# A nanobody against muconolactone delta-isomerase: the side chains around an aspartate loop

At the middle of this site sits an aspartate, held out on a loop of the target, and three side chains of the starting nanobody reach for it. The target is muconolactone delta-isomerase from Granulicella pectinivorans, a member of an enzyme family known for its part in the bacterial breakdown of aromatic compounds. The binding effects described here are plausible, but they and the structures are computed predictions, not measurements.

Target sequence: MKRLLLVLLSFAFLSAGLHAQGPVKTTRILAILTIKPGVQRSEFAKLMPDEVKATVRLYLEGKISEWYARGDGKGVVFLMDCATVDEAKALTAELPLDKAGYAEFTFMPLGPLTPLHWLLGDAPGQAAAK

Starting nanobody: EVQLVESGGGQVETGGSLRLSCQASGSTFSIKSMAWFRQRPGKEREFVATIYRRSGSTTYGSSVKGRFTISRDNAKSTVYLQMNSLKPEDTAVYYCYARRSGDVSWGQGTQVTVSS

In silico complex, binder last:
Amino acid sequence: MKRLLLVLLSFAFLSAGLHAQGPVKTTRILAILTIKPGVQRSEFAKLMPDEVKATVRLYLEGKISEWYARGDGKGVVFLMDCATVDEAKALTAELPLDKAGYAEFTFMPLGPLTPLHWLLGDAPGQAAAK
Amino acid sequence: EVQLVESGGGQVETGGSLRLSCQASGSTFSIKSMAWFRQRPGKEREFVATIYRRSGSTTYGSSVKGRFTISRDNAKSTVYLQMNSLKPEDTAVYYCYARRSGDVSWGQGTQVTVSS
């Protein structure tokens, strides 16, 4: 009876702990650009000088911190310095590829890696404060 | 903590103008950007405008671009929304928003009503 109760409490504690890992607080937005299927290369290429200028402007204004070509060759990703998808949408709507209807965006909210505090777990109270 | 208090809401006729203010208090040095959002009757909250603290750069929602202007007074920890050429569809509760490195804060909102 006592041992069975301890096992049930331990299992419930583990489940509650895992379940208590809620959504990560959003601090950045990843914007994933895909060129739509069927967009002709000649039309896409005409916009690229203006697209590059617009992207660099966003970077210089502090609205994008980094951006990369996708390894699958289908577009780019932007790391946006904002905490809501609506703000990110407003930022990407200024881009020539988006204005032309050639781009499809997926937005992924991002936040800090809360498990990284486990690297400090040998010193309780030390740097454990948020 | 950052606390936000909006003011300047009210009733105005179509084509008119109104200026909203939002004063921030608390840990205001940590603010990265401030913004306005609005919630129109029966609609979800939508983005209106953002201003970045460091660069002063601004971004606007498509429905207000060219009519609304966000600005700031850093000495007063205050942001403003100048709303010109108002339309009935601008009727909403307007919310101030502040973003910090690890947190966001919302104001309680101020009502704007645009009448014919």

Numbering runs sequentially along each chain as shown. The aspartate is the target's D81. In the starting model the binder's K32 and R99 form salt bridges with it, and the binder's Y52 hydrogen-bonds to its backbone. On one side lie the target's E61 and K63, met by CDR2. On the other are K25, T27 and R28, near CDR3. The target's helix residues D86, E87 and A90 face the binder's framework residues F37 and F47. Each round below tests a mutation, or a pair, on the best design so far, called the baseline.

## CDR3 beside K25, T27 and D81

Problem: Would the variant with D to Q at position 103, late in CDR3, bind the target less well than the baseline?

Solution: No, it is predicted to bind about as well, and the baseline stays as it was. The binder's D103 forms a salt bridge with the target's K25. Q103 is polar but uncharged, so the bridge goes and only a slight contact with K25 remains. The even result suggests that this bridge adds little here.

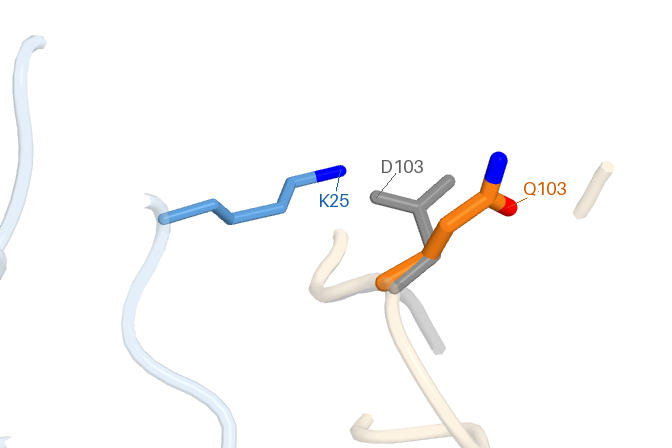
Close-up of D to Q at position 103, the old binder laid onto the new pose, with the old side chain gray, the new one orange and the target's K25 blue. Only one of the repeated predictions is pictured each time, with dashes for its possible hydrogen bonds; only those that persist from model to model count as bonds in the text.

Problem: Can you please tell me, is the variant with Y to R at position 97 and S to D at position 101, both in CDR3, better, worse or the same as the baseline for binding the target?

Solution: Better, by prediction, and both mutations are carried forward into a new baseline. Y97 rests against the target's T84, whereas R97 forms a salt bridge with the target's E87. S101 has only a slight contact with the target's T27; D101 forms a salt bridge with R28, and its backbone hydrogen-bonds to T27. The binder's K32 loses its bridge to D81, while R99 gains a hydrogen bond to the backbone of T27. Both new side chains meet an opposite charge, a likely reason for the gain, but the round cannot say which one matters more.

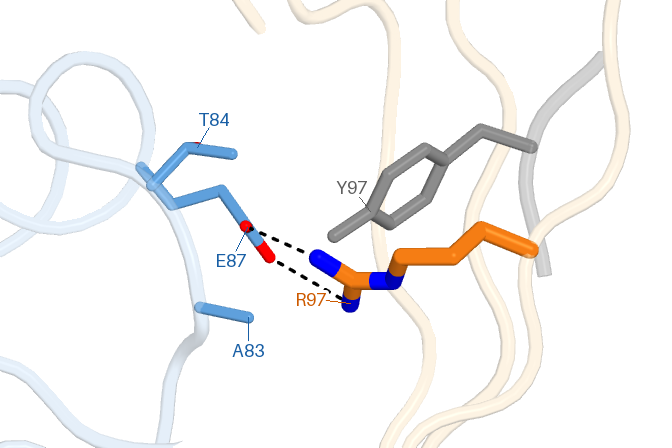
Close-up of Y to R at position 97, with the target's A83, T84 and E87 in blue.

Problem: Does R to A at position 99, in the middle of CDR3, improve complementarity at the interface with the target?

Solution: No, binding is predicted to worsen, and the baseline stays. R99 hydrogen-bonds to the backbone of the target's T27 and D81 and lies along D81, C82 and A83, although it also sits near the positive charge of R28. A99 keeps no lasting contact with the target, and the backbone hydrogen bond from the neighbouring D101 to T27 is lost too. Alanine is probably too small, and too plain without a charge, to replace what arginine does beside D81.

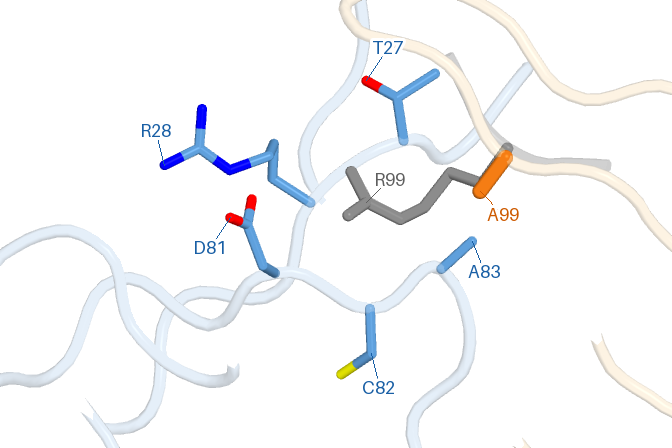
Close-up of R to A at position 99, with the target's T27, R28, D81, C82 and A83 in blue.

## CDR2 over E61 and K63

Problem: Would the variant with S to R at position 57, in CDR2, bind the target less well than the baseline?

Solution: Yes, it is predicted to bind far less well, so S57 stays. This small serine hydrogen-bonds to the target's E61 and K63 and sits snugly against E61. With R57 the model settles on no reliable arrangement, so the arginine's own contacts cannot be read. A long, positively charged side chain is probably a poor fit where a small one sits so close to K63.

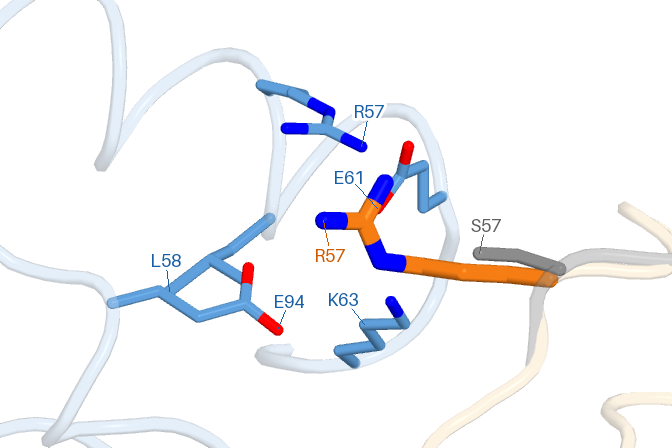
Close-up of S to R at position 57, the variant laid onto the earlier design's pose, with the target's R57, L58, E61, K63 and E94 in blue.

Problem: Can you please tell me, is the variant with R to E at position 54, in CDR2, better, worse or the same as the baseline for binding the target?

Solution: Better, by prediction, and E54 joins the baseline. R54 has only a light touch on the target's L60 and G62, and E54 has no lasting contact at all. The mutation reverses the charge at this position, but the contacts do not explain why that should help.

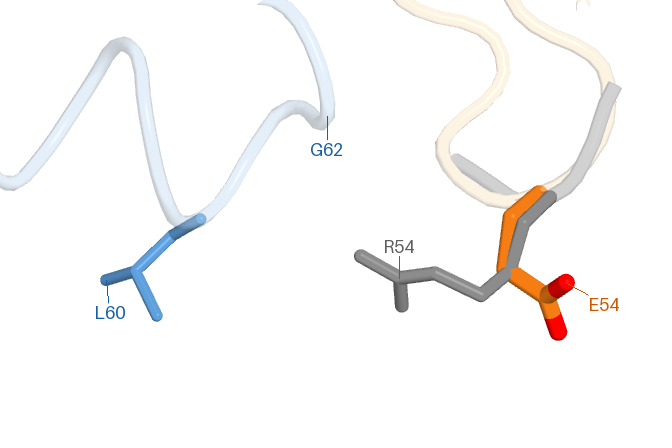
Close-up of R to E at position 54, with the target's L60 and G62 in blue.

## From K25 across to D81 and E61

Problem: Does D to Y at position 103, in CDR3, improve complementarity at the interface with the target?

Solution: No, binding is predicted to worsen, and D103 stays. In the baseline, D103 both lies against the target's K25 and forms a salt bridge with it. Y103 gives that up for faint contacts with K25 and T27. Losing the bridge may not be the whole story, since Q103 lost it at no clear cost on an earlier baseline. The bulk of the tyrosine ring may be what suits this spot badly.

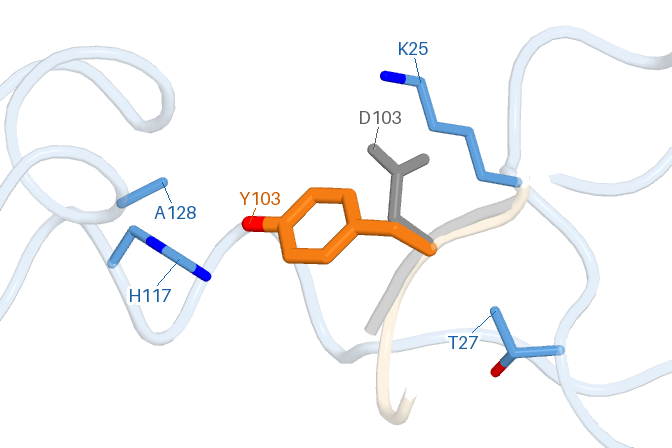
Close-up of D to Y at position 103, the old binder laid onto the new pose, with the target's K25, T27, H117 and A128 in blue.

Problem: Would the variant with Y to R at position 52, in CDR2, and D to P at position 103, in CDR3, bind the target less well than the baseline?

Solution: Yes, far less well by prediction, and neither mutation is kept. Y52 rests on the target's G62, K63 and D81 and hydrogen-bonds to the backbone of D81. R52 finds contacts of its own: a salt bridge with D81 and hydrogen bonds to the backbone of E61 and G62. P103, however, has no lasting contact, and the bridge to K25 is gone. Nearby, the binder's T50 loses its hydrogen bond to E87, and S55 loses its hold on E61. The two mutations came together, so the drop cannot be pinned on either.

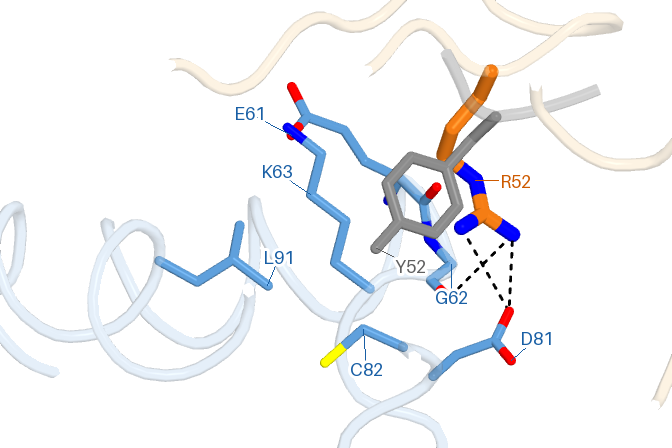
Close-up of Y to R at position 52, with the target's E61, G62, K63, D81, C82 and L91 in blue.

Problem: Can you please tell me, is the variant with Y to Q at position 52 better, worse or the same as the baseline for binding the target?

Solution: Worse, and by a large margin in the prediction, so Y52 stays. This time the position is tested alone. The tyrosine covers the target's G62, K63 and D81 and hydrogen-bonds to the backbone of D81, whereas with Q52 no dependable placement emerges. Glutamine is polar but smaller than tyrosine, and probably cannot cover the same surface.

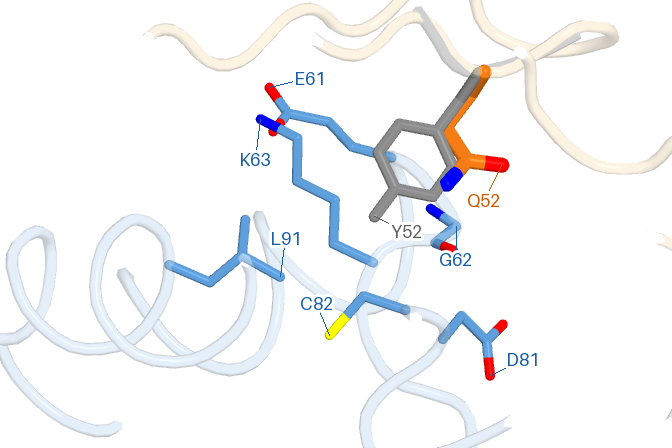
Close-up of Y to Q at position 52, the variant laid onto the earlier design's pose, with the target's E61, G62, K63, D81, C82 and L91 in blue.

Problem: Does S to T at position 55, in CDR2, improve complementarity at the interface with the target?

Solution: No, binding is predicted to be essentially unchanged, and S55 stays. Both S55 and T55 hydrogen-bond to the backbone of the target's E61 and rest against that residue. Threonine keeps serine's hydroxyl and is only slightly larger, which probably explains the close match. The neighbouring S57 does lose its hydrogen bonds to E61 and K63 in this model, yet with no clear cost.

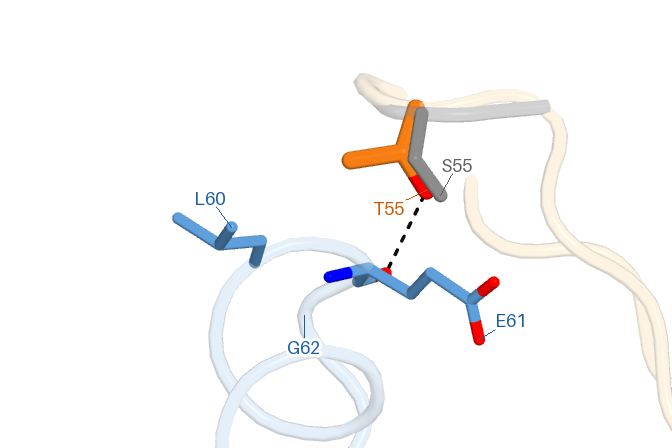
Close-up of S to T at position 55, with the target's L60, E61 and G62 in blue.

## CDR3 between E87 and T27

Problem: Would the variant with R to K at position 97, in CDR3, bind the target less well than the baseline?

Solution: Yes, less well by prediction, and R97 stays. Both R97 and K97 form a salt bridge with the target's E87, and the binder's V104 even gains a contact with T27. The listed contacts therefore do not explain the loss. They show only that a positive charge at this position is not enough to match arginine.

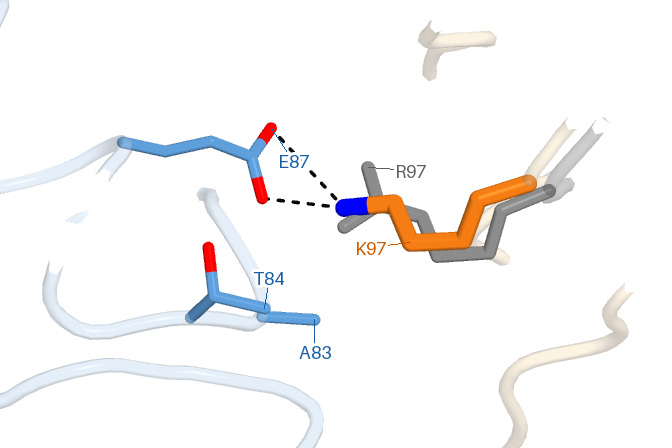
Close-up of R to K at position 97, with the target's A83, T84 and E87 in blue.

Problem: Can you please tell me, is the variant with R to N at position 100, in CDR3, better, worse or the same as the baseline for binding the target?

Solution: Better, by prediction, and N100 is carried forward into the baseline. Before and after, residue 100 has only a slight contact with the target's T27. Around it, the binder's D101 now rests against R28 and V104 against T27, while D101 also comes near the like-charged D81 and R99 loses its hydrogen bond to the D81 backbone. Removing a positive charge close to the target's own R28 may be what helps, though the contacts do not settle it.

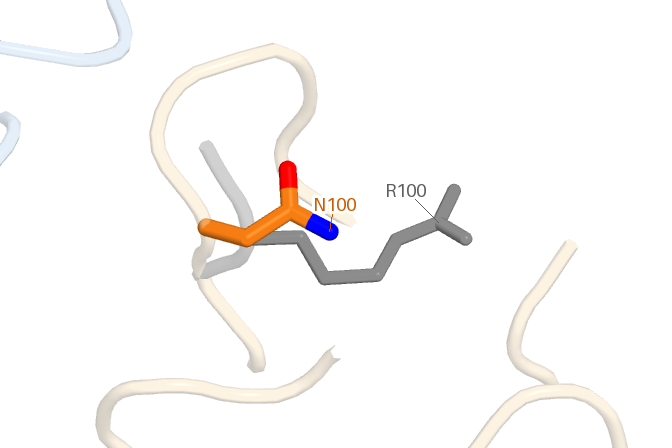
Close-up of R to N at position 100, where no target residue is close enough to be drawn.

Problem: Does R to Y at position 97 improve complementarity at the interface with the target?

Solution: No, binding is predicted to worsen, and R97 stays. The salt bridge with the target's E87 disappears, and Y97 rests against A83 instead. The binder's R99 regains its hydrogen bond to the D81 backbone, but D101 loses its contact with R28. Tyrosine has no charge to offer E87, which probably accounts for at least part of the loss.

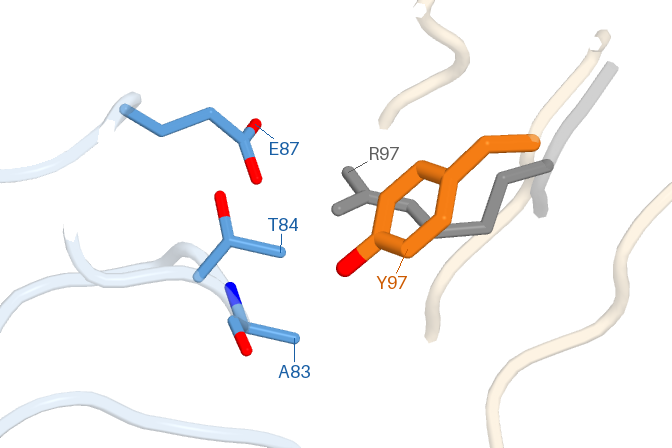
Close-up of R to Y at position 97, with the target's A83, T84 and E87 in blue.

Problem: Would the variant with G to S at position 102 and D to T at position 103, both in CDR3, bind the target less well than the baseline?

Solution: No, it is predicted to bind about as well, and the baseline does not change. G102 and S102 alike make only light contact with the target's T27 and P112. T103 gives up the salt bridge with K25 for a faint contact with T27. The pair appears to be tolerated because both new side chains are small, though the two effects cannot be separated.

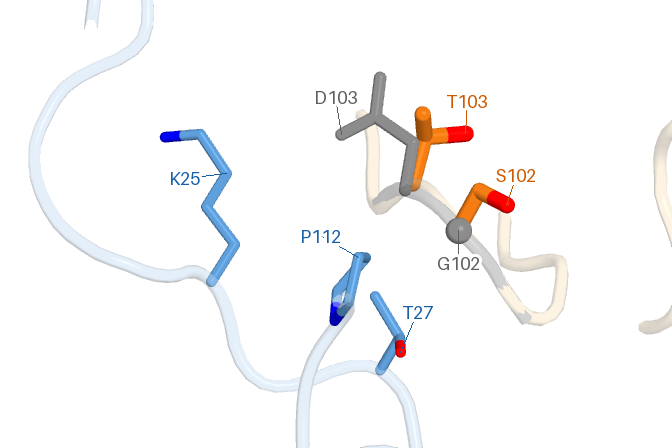
Close-up of G to S at position 102 and D to T at position 103, with the target's K25, T27 and P112 in blue.

## Both loops around D81

Problem: Can you please tell me, is the variant with Y to H at position 52, in CDR2, better, worse or the same as the baseline for binding the target?

Solution: Worse, again by a large predicted margin, so Y52 stays. The tyrosine's cover over the target's G62, K63 and D81, and its hydrogen bond to the D81 backbone, have no readable replacement, because the model with H52 is not trustworthy in its placement. Histidine is aromatic too, but smaller, so a ring alone does not seem to be enough.

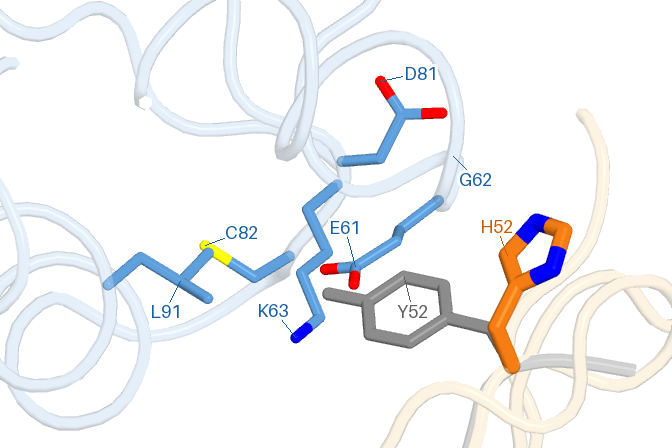
Close-up of Y to H at position 52, the variant laid onto the earlier design's pose, with the target's E61, G62, K63, D81, C82 and L91 in blue.

Problem: Does R to P at position 97, in CDR3, improve complementarity at the interface with the target?

Solution: No, binding is predicted to worsen greatly, and R97 stays. P97 has no lasting contact with the target, so the bridge to E87 is gone, and the whole binder shifts its position. The binder's T50 loses its hydrogen bond to E87, Y52 loses its hydrogen bond to the D81 backbone, and E46 ends up near the like-charged D86. Proline is uncharged and rigid, and either trait could contribute.

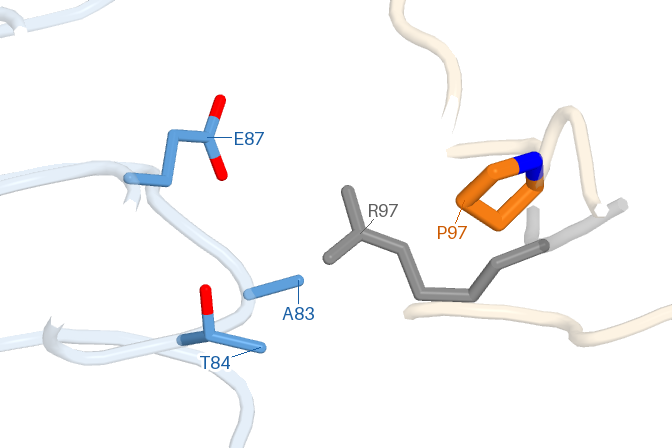
Close-up of R to P at position 97, with the target's A83, T84 and E87 in blue.

Problem: Would the variant with G to P at position 102, in CDR3, bind the target less well than the baseline?

Solution: Yes, less well by prediction, and G102 stays. The residue itself makes the same light contacts with the target's T27 and P112 either way. The changes are next door: R99 and the backbone of D101 lose their hydrogen bonds to T27, and D101 no longer rests against R28. Glycine is flexible and proline is stiff, so the loop probably cannot hold its neighbours in place as well.

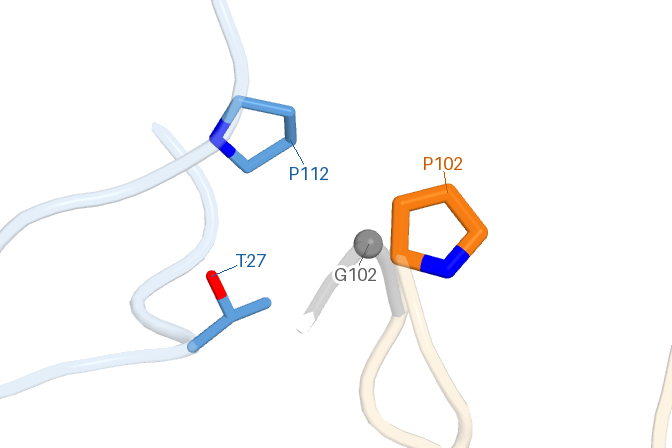
Close-up of G to P at position 102, with the target's T27 and P112 in blue.

## The whole interface

The best design overall carries Y to R at position 97, S to D at 101, R to E at 54 and R to N at 100. It is predicted to bind far better than the starting nanobody, and its modelled interface is a confident one.

Final nanobody: EVQLVESGGGQVETGGSLRLSCQASGSTFSIKSMAWFRQRPGKEREFVATIYRESGSTTYGSSVKGRFTISRDNAKSTVYLQMNSLKPEDTAVYYCRARNDGDVSWGQGTQVTVSS

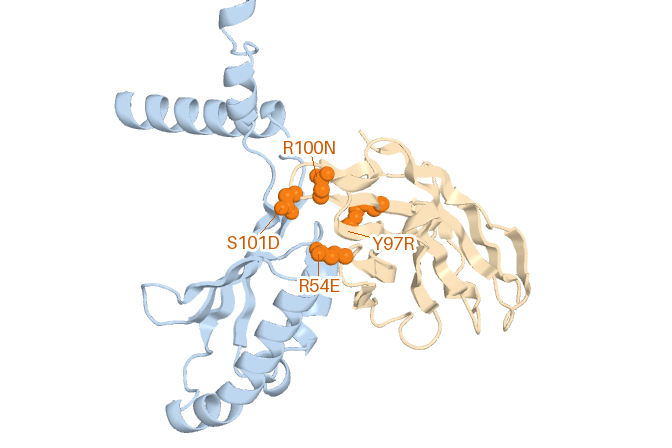
The whole final complex, target pale blue and binder pale orange, with the side chains that differ from the start shown as orange spheres.

What does this target want from a binder? Around D81, the predictions favor a tyrosine at binder position 52, large enough to cover G62, K63 and D81; glutamine and histidine each fare far worse there. They also favor an arginine at position 99, reaching D81 and T27, over a bare alanine.

Facing E87, they favor arginine at position 97. Lysine and tyrosine are weaker, and proline is much weaker. An acid at position 101 suits R28 in the model, but it was tested only together with R97, so its own share is unknown.

Over E61 and K63, small hydroxyl side chains serve well: serine or threonine at position 55, and serine at 57, where a bulky, positively charged arginine is best avoided. At the lightly touching positions 54 and 100, glutamate and asparagine are each favored over arginine, for reasons the contacts leave open.

Near K25, position 103 is forgiving. Aspartate can form a salt bridge, glutamine does about as well, and threonine is tolerated alongside S102, but tyrosine is disfavored. Position 102 is better left as a flexible glycine than stiffened with proline.